The target is the iron-sulphur binding domain-containing protein of an NADH-ubiquinone oxidoreductase 51 kDa subunit from Thermoanaerobacteraceae, or possibly one domain of it: MCSGGAIPRCIVDLTAYYLGLALQEKCGECSGCREALPRIYELLRQISRGEGEISLLDELSSLAKQVLAGEACPASRIGARMVQEALANYDEEFAAHLTERYCPAGVCDIRYVVEV

The starting design is an 88-residue minibinder: MALANLIEAMFNILIASENPYALRVLKQIIDAGDDGFDFDAISLKELAREAGPDGLLLAFLKYMRKRYPDDYRKALRRARVKWRAKNQ

The predicted pose of the binder on its target:
Amino acid sequence: MCSGGAIPRCIVDLTAYYLGLALQEKCGECSGCREALPRIYELLRQISRGEGEISLLDELSSLAKQVLAGEACPASRIGARMVQEALANYDEEFAAHLTERYCPAGVCDIRYVVEV
Amino acid sequence: MALANLIEAMFNILIASENPYALRVLKQIIDAGDDGFDFDAISLKELAREAGPDGLLLAFLKYMRKRYPDDYRKALRRARVKWRAKNQ
């Protein structure tokens, strides 16, 4: 019925949603899924709320590299690879959330108002 | 096993896409069968430009087929059933 309807998508929100799914499928035994993947998810959620500084993108990239360089379960490798692809091809949308406190797609709940 | 569920989630998101370009590529992927679609014919930059955020998922399906082909095929077969049901 309504499942086929159009919904504007934000790359940050989409990536965060997918990382949440990957966390549900993690093995629970590798360092990637026990430490790195939860941190990646937390960072993506912070970015989706317009929280943090542009350096969070460097931390995201570093964590993804760490997961892919080590021994990681399939869920962790998929999550890390998706972060790499998103940062490589959609970096301007990520930057907008952090530097402009603004979601270009209009789907993230960012409230950054300083008024008198 | 569990991995096929993650790939299927990508297909489910794409099936619900409103982007005409993304839907056209998805249809080609589904119609080509398990390993028939030529992902090398599509540039990652074109996907990002034409399909927006849904282009991320399409690019990632290319990665998933190469890295995890058995799980990709399982997910594709499930997605094909859903695609046909939606487009009856």

The site on the target is mostly helical. One stretch runs from a loop at Ile7 to Cys10 through Ile11, Leu14, Tyr18, Leu21, Ala22 and Glu25. The other mixes nonpolar Pro74, Ile78, Met82 and Ala86 with charged Arg77, Arg81 and Glu85, and ends at Tyr90. All structures and effects on binding here are computed predictions, not measurements. Each design is made from and compared with the baseline, meaning the best design so far.

M10R + L57K: predicted binding deteriorates versus the starting baseline. Both mutations put positive charges in place of hydrophobic side chains, in binder helices 1 and 4. The binder cannot be placed reliably on the target before or after, so contacts offer no explanation.

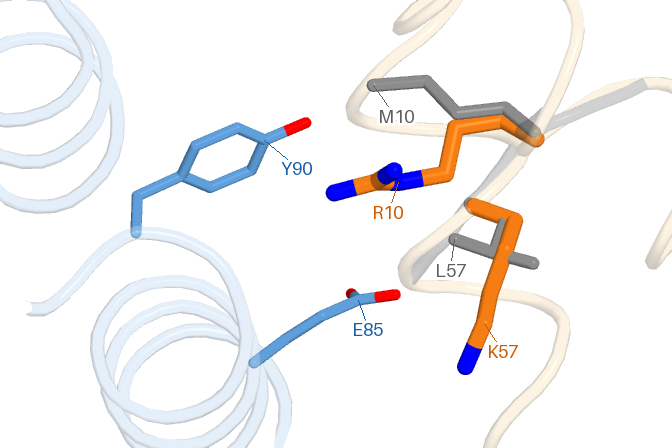
M10R + L57K near target Glu85 and Tyr90, with the old binder laid onto the new pose, old side chains gray, new ones orange and target residues blue. Here and below, any dashes link polar atoms that lie close in one sampled model; the text goes by what most predictions agree on, which may be fewer bonds.

Versus the baseline, S17W + M64W is predicted to bind about equally well. Tryptophans in a binder loop and in helix 4 offer more surface to bury, but the docking remains uncertain and neither is kept.

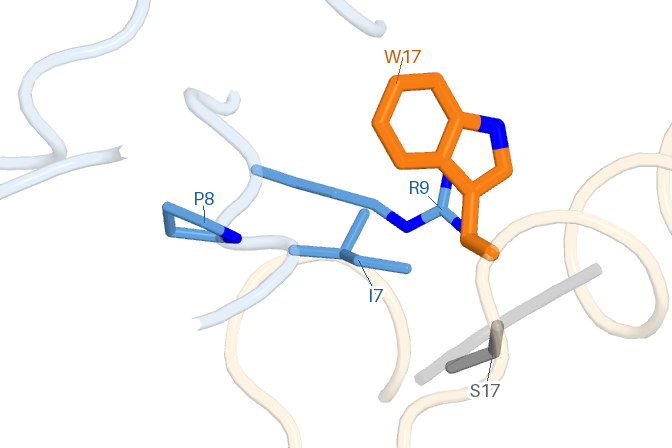
S17W near target Ile7, Pro8 and Arg9, with the old binder laid onto the new pose.

With A2T + K45Y, the binder's computed affinity falls. Helix 1 gains a branched threonine and helix 3 trades a charge for an aromatic ring. Without a trustworthy pose, the loss cannot be traced to either.

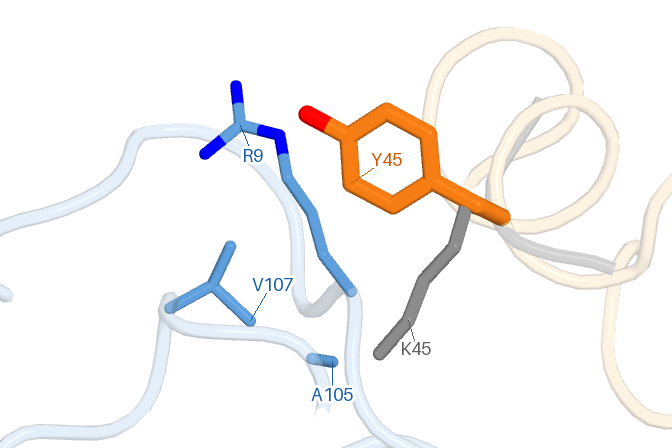
K45Y near target Arg9, Ala105 and Val107, with the old binder overlaid on the new pose.

Once L6K + K45R is introduced, the design is expected to be a weaker binder. K45R preserves a charge, whereas L6K adds one at a hydrophobic position in helix 1. The second is the larger chemical change, but the binding mode is still unresolved.

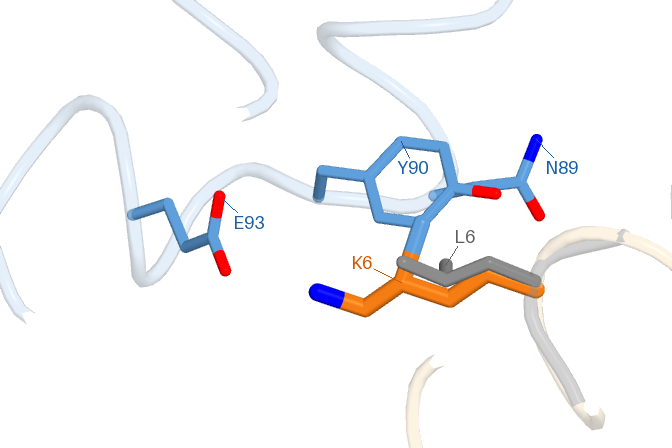
L6K near target Asn89, Tyr90 and Glu93, with the old binder superimposed on the new pose.

Swapped into the baseline, A2H + P53V hardly alters predicted binding. Neither the histidine in helix 1 nor the removal of proline from helix 4 brings a settled pose, and the starting design remains the baseline.

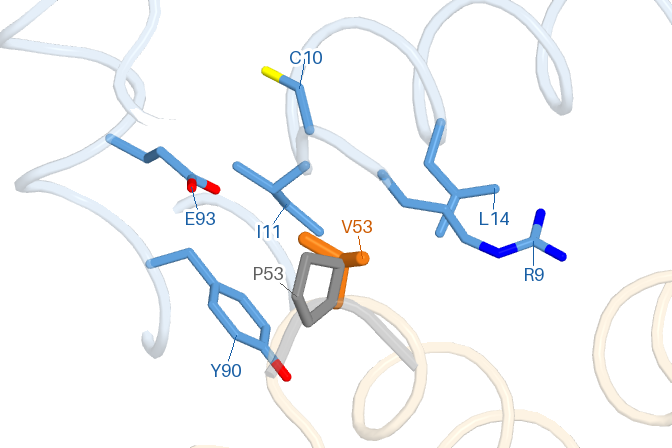
P53V with target Arg9, Cys10, Ile11, Leu14 and Tyr90.

Per the model, binding after M10F moves neither up nor down to any real extent. This position in helix 1 stays hydrophobic, and making it aromatic is not enough to define how the binder sits.

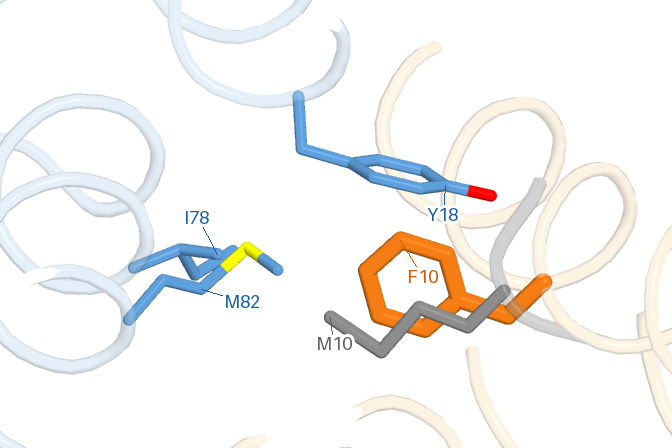
M10F with target Tyr18, Ile78 and Met82.

L44K: predicted binding improves greatly over the baseline. The binder now has a well-defined pose, in which Lys44 of helix 3 forms a salt bridge with target Glu85. Leucine cannot make this charge pair, which plausibly helps orient the binder and outweighs repulsion from nearby target Arg81. L44K is carried forward.

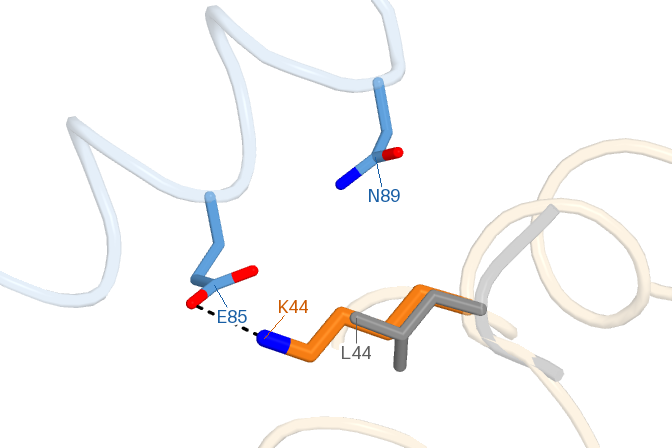
L44K with target Glu85 and Asn89.

Against this new baseline, I13W is predicted to bind worse. Ile13, in binder helix 1, lies against target Leu14 and Tyr17 and makes a backbone hydrogen bond to Arg9. Tryptophan keeps these and also leans on Arg9, but binder Leu6 loses its backbone hydrogen bond to target Tyr18. The bulky ring may shift the helix.

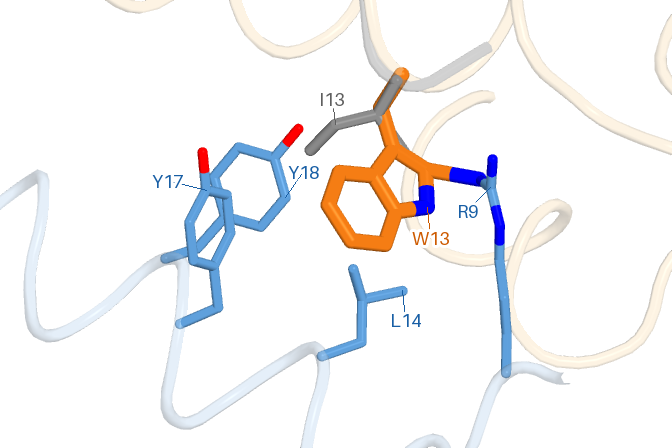
I13W with target Arg9, Leu14, Tyr17 and Tyr18.

When Y63N modifies the binder, its modelled affinity falls. Tyr63 of helix 4 rests against target Arg81, whereas the shorter asparagine only grazes Arg81 and Glu85. Binder Leu6 also loses its packing against target Tyr18. A broad aromatic face probably suits the long arginine side chain better than a small amide does.

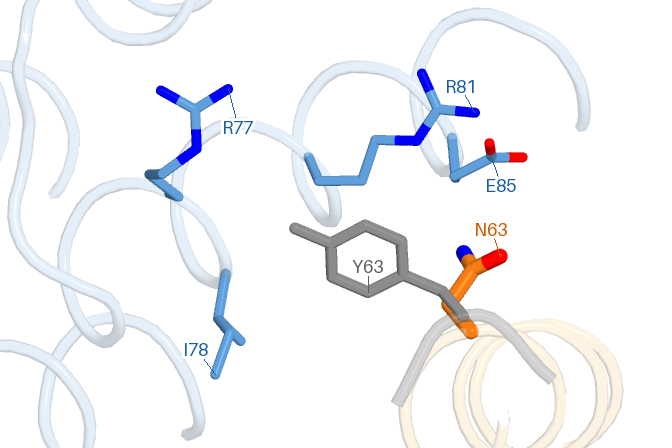
Y63N with target Arg77, Ile78, Arg81 and Glu85.

Once I7L + L56Y is introduced, the design becomes a weaker binder in the prediction. Binder position 7 loses its marginal contact with target Tyr18. In helix 4, Tyr56 keeps leucine's target partners (Ile11, Met82, Glu85, Ala86 and Tyr90), reaches Leu14 and hydrogen-bonds to the Met82 backbone.

Elsewhere, binder Met1 meets target Pro74, and backbone bonding to target Tyr18 moves from binder Leu6 to Ala9 and Met10. Binder Ile13 and Pro53 slip off target Leu14 and Cys10, respectively. This rearrangement may cost more than the tyrosine gains, although the two mutations cannot be separated.

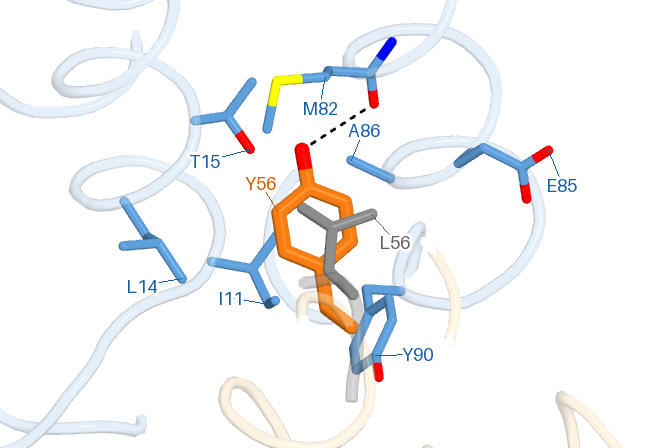
L56Y with target Ile11, Leu14, Met82, Glu85, Ala86 and Tyr90.

Placed in the baseline, A2S leaves computed binding essentially unaltered. Alanine and serine alike only brush target Glu25 from the start of helix 1, so the added hydroxyl appears to have little to do. The baseline still carries only L44K.

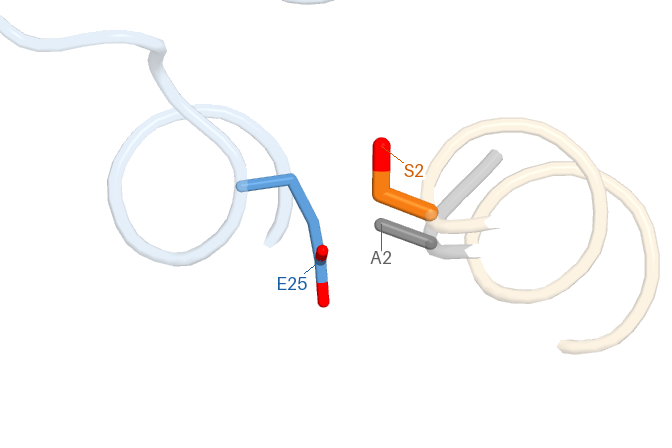
A2S with target Glu25.

Per the model, binding after I13H + F60M moves sharply upward. Binder His13 gives up isoleucine's contacts with target Arg9 and Leu14, keeps Tyr17, and both touches and hydrogen-bonds to Tyr18. In helix 4, Met60 retains target Arg81 and Met82 but drops phenylalanine's contacts with Ile78 and Glu85.

Around them, target Tyr18 gains packing from binder Leu57, and its backbone hydrogen bond partner changes from Leu6 to Ala9. Leu6 exchanges target Glu25 for Ile78, while binder Pro53 leaves target Cys10. A polar ring and a slimmer, flexible side chain may together let the helices settle around Tyr18, but neither can be credited alone. Both join the baseline.

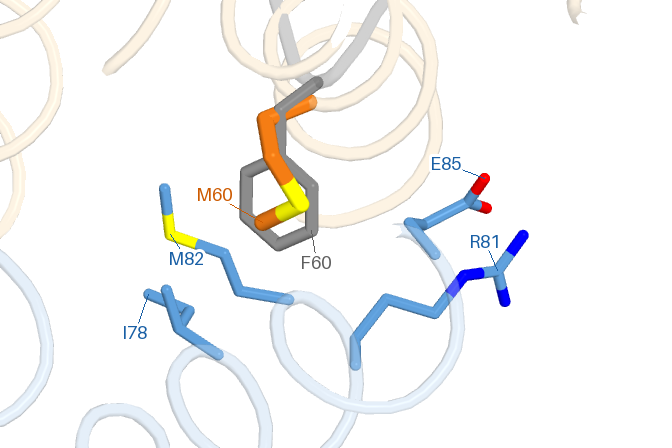
F60M with target Ile78, Arg81, Met82 and Glu85.

K45M + M60Q: predicted binding deteriorates severely. Binder position 45 skims target Asn89 with either side chain. Gln60 stays against target Met82 and hydrogen-bonds to the Ile78 backbone, but loses the packing with Arg81. Burying an amide strips it of water, a cost this bond may not repay, though removing the charge at position 45 could also contribute.

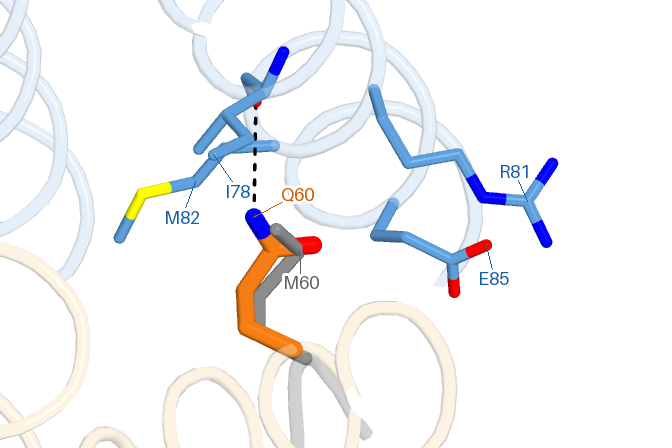
M60Q with target Ile78, Arg81, Met82 and Glu85.

Versus the baseline, L6F + R67S is expected to bind about as well. Binder Phe6 keeps target Leu21 and Ile78 and trades Tyr18 for Ala22 and Glu25. In helix 4, serine removes a positive charge close to target Arg77 but makes no lasting contact itself. The effects may be small or may cancel, and neither mutation is retained.

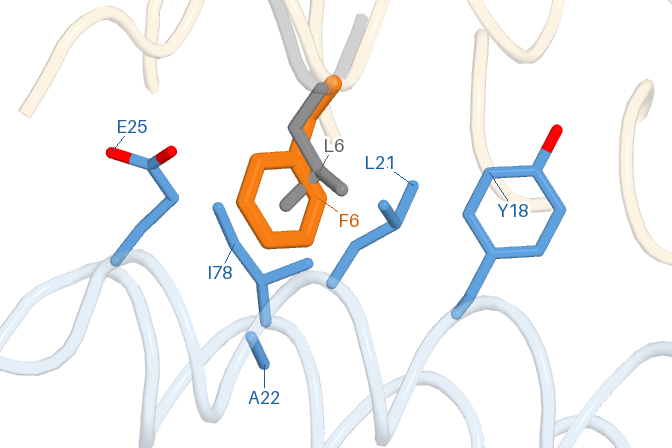
L6F with target Tyr18, Leu21, Ala22, Glu25 and Ile78.

With M60W, the binder's predicted affinity falls. Tryptophan leaves target Arg81, spreads across Leu14, Thr15, Tyr18, Met82 and Glu85, and hydrogen-bonds to the Met82 backbone. Binder Pro53 gains target Ile11, while binder Leu56 shifts from target Met82 to Leu14. The large ring seems to crowd its neighbour, a reminder that a wider footprint need not mean a better fit.

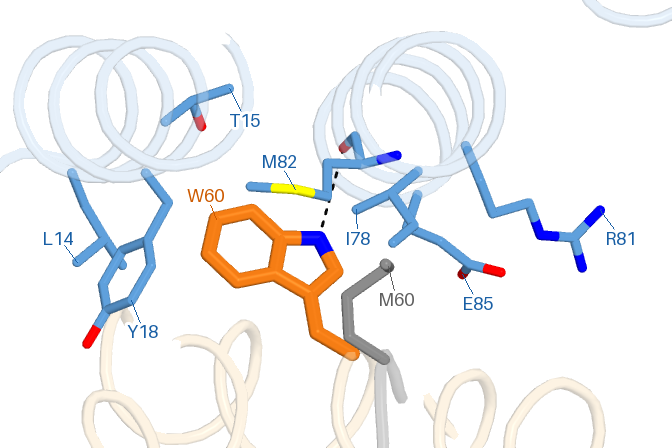
M60W with target Leu14, Thr15, Tyr18, Arg81, Met82 and Glu85.

Once N5S is introduced, the modelled binder is neither appreciably tighter nor weaker. Asn5 of helix 1 has only a glancing contact with target Glu25, which serine loses, while binder Leu56 picks up target Leu14. Position 5 seems to contribute little in this baseline, and asparagine stays.

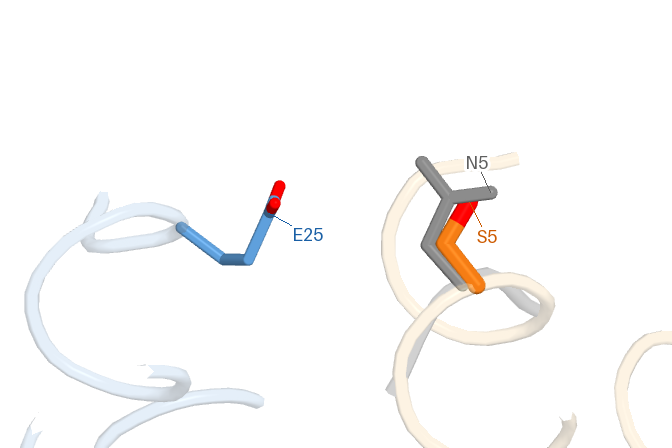
N5S with target Glu25.

Swapped into the baseline, Y68F makes no real difference to predicted binding. Either ring, on a binder loop, covers target Pro74 and Ile78, suggesting that the tyrosine hydroxyl is dispensable.

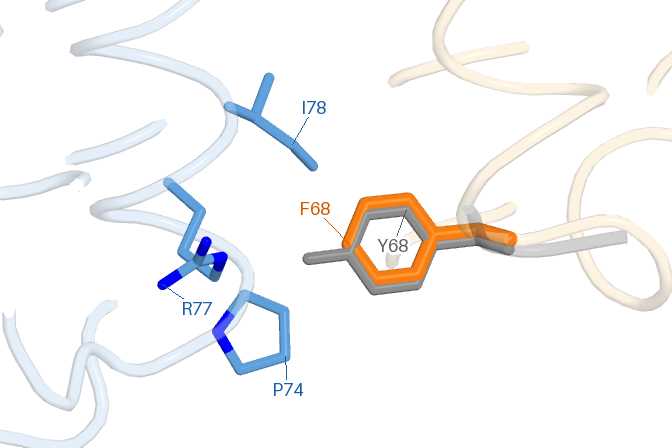
Y68F with target Pro74, Arg77 and Ile78.

Per the model, binding after Y68E stays roughly level. Glutamate gives up the ring's packing against target Pro74 and Ile78 and scarcely reaches Pro74. Taken with Y68F, this suggests that the loop position is tolerant and its visible contacts are not essential. The baseline keeps Tyr68.

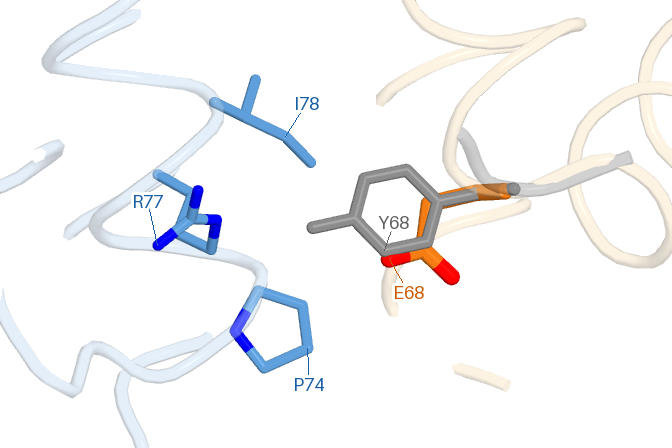
Y68E with target Pro74, Arg77 and Ile78.

L3A: predicted binding improves over the baseline. Leu3 of helix 1 presses against target Pro74, whereas alanine only lightly meets Pro74 and Ile78. Meanwhile, binder Asn5 gains packing and a hydrogen bond with target Glu25, and binder Leu6 reaches target Ala22. Trimming the side chain probably lets the helix seat more closely. L3A is kept.

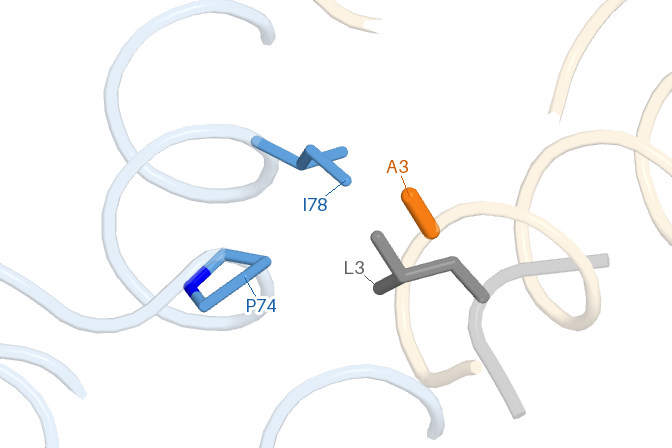
L3A with target Pro74 and Ile78.

The best design overall carries L3A + I13H + L44K + F60M. It has a confidently modelled interface and is predicted to bind far better than the start. Its sequence is: MAAANLIEAMFNHLIASENPYALRVLKQIIDAGDDGFDFDAISKKELAREAGPDGLLLAMLKYMRKRYPDDYRKALRRARVKWRAKNQ

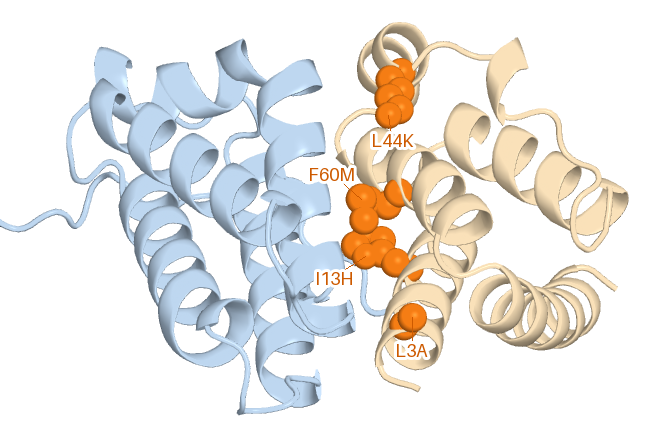
The whole final complex, with the target pale blue, the binder pale orange and the side chains that differ from the start as orange spheres.

For this target, the predictions favor a hydrophobic core with well-placed polar partners around it. The clearest preference is lysine at binder position 44, paired with target Glu85. They also favor histidine at 13, hydrogen-bonded to target Tyr18, in combination with a flexible, nonpolar methionine at 60 against target Arg81 and Met82. Position 63 does better with an aromatic ring along Arg81 than with a short amide. Position 3 does better small, apparently allowing binder Asn5 to engage target Glu25.

In the modelled core, binder Leu6 meets target Leu21, Ala22 and Ile78, and binder Met10 and Leu57 flank target Tyr18. Binder Leu56 sits among target Ile11, Leu14, Met82, Ala86 and Tyr90. These roles rest on the structure, since no single mutation tests them in a settled pose. Binder positions 2 and 68 appear more forgiving.

The predictions disfavor tryptophan at 13 or 60 and, with less certainty because the mutations come in pairs, glutamine at 60 and tyrosine at 56. Each of these makes a new local contact in a design predicted to bind worse, so a mutation is best judged by how the whole interface responds.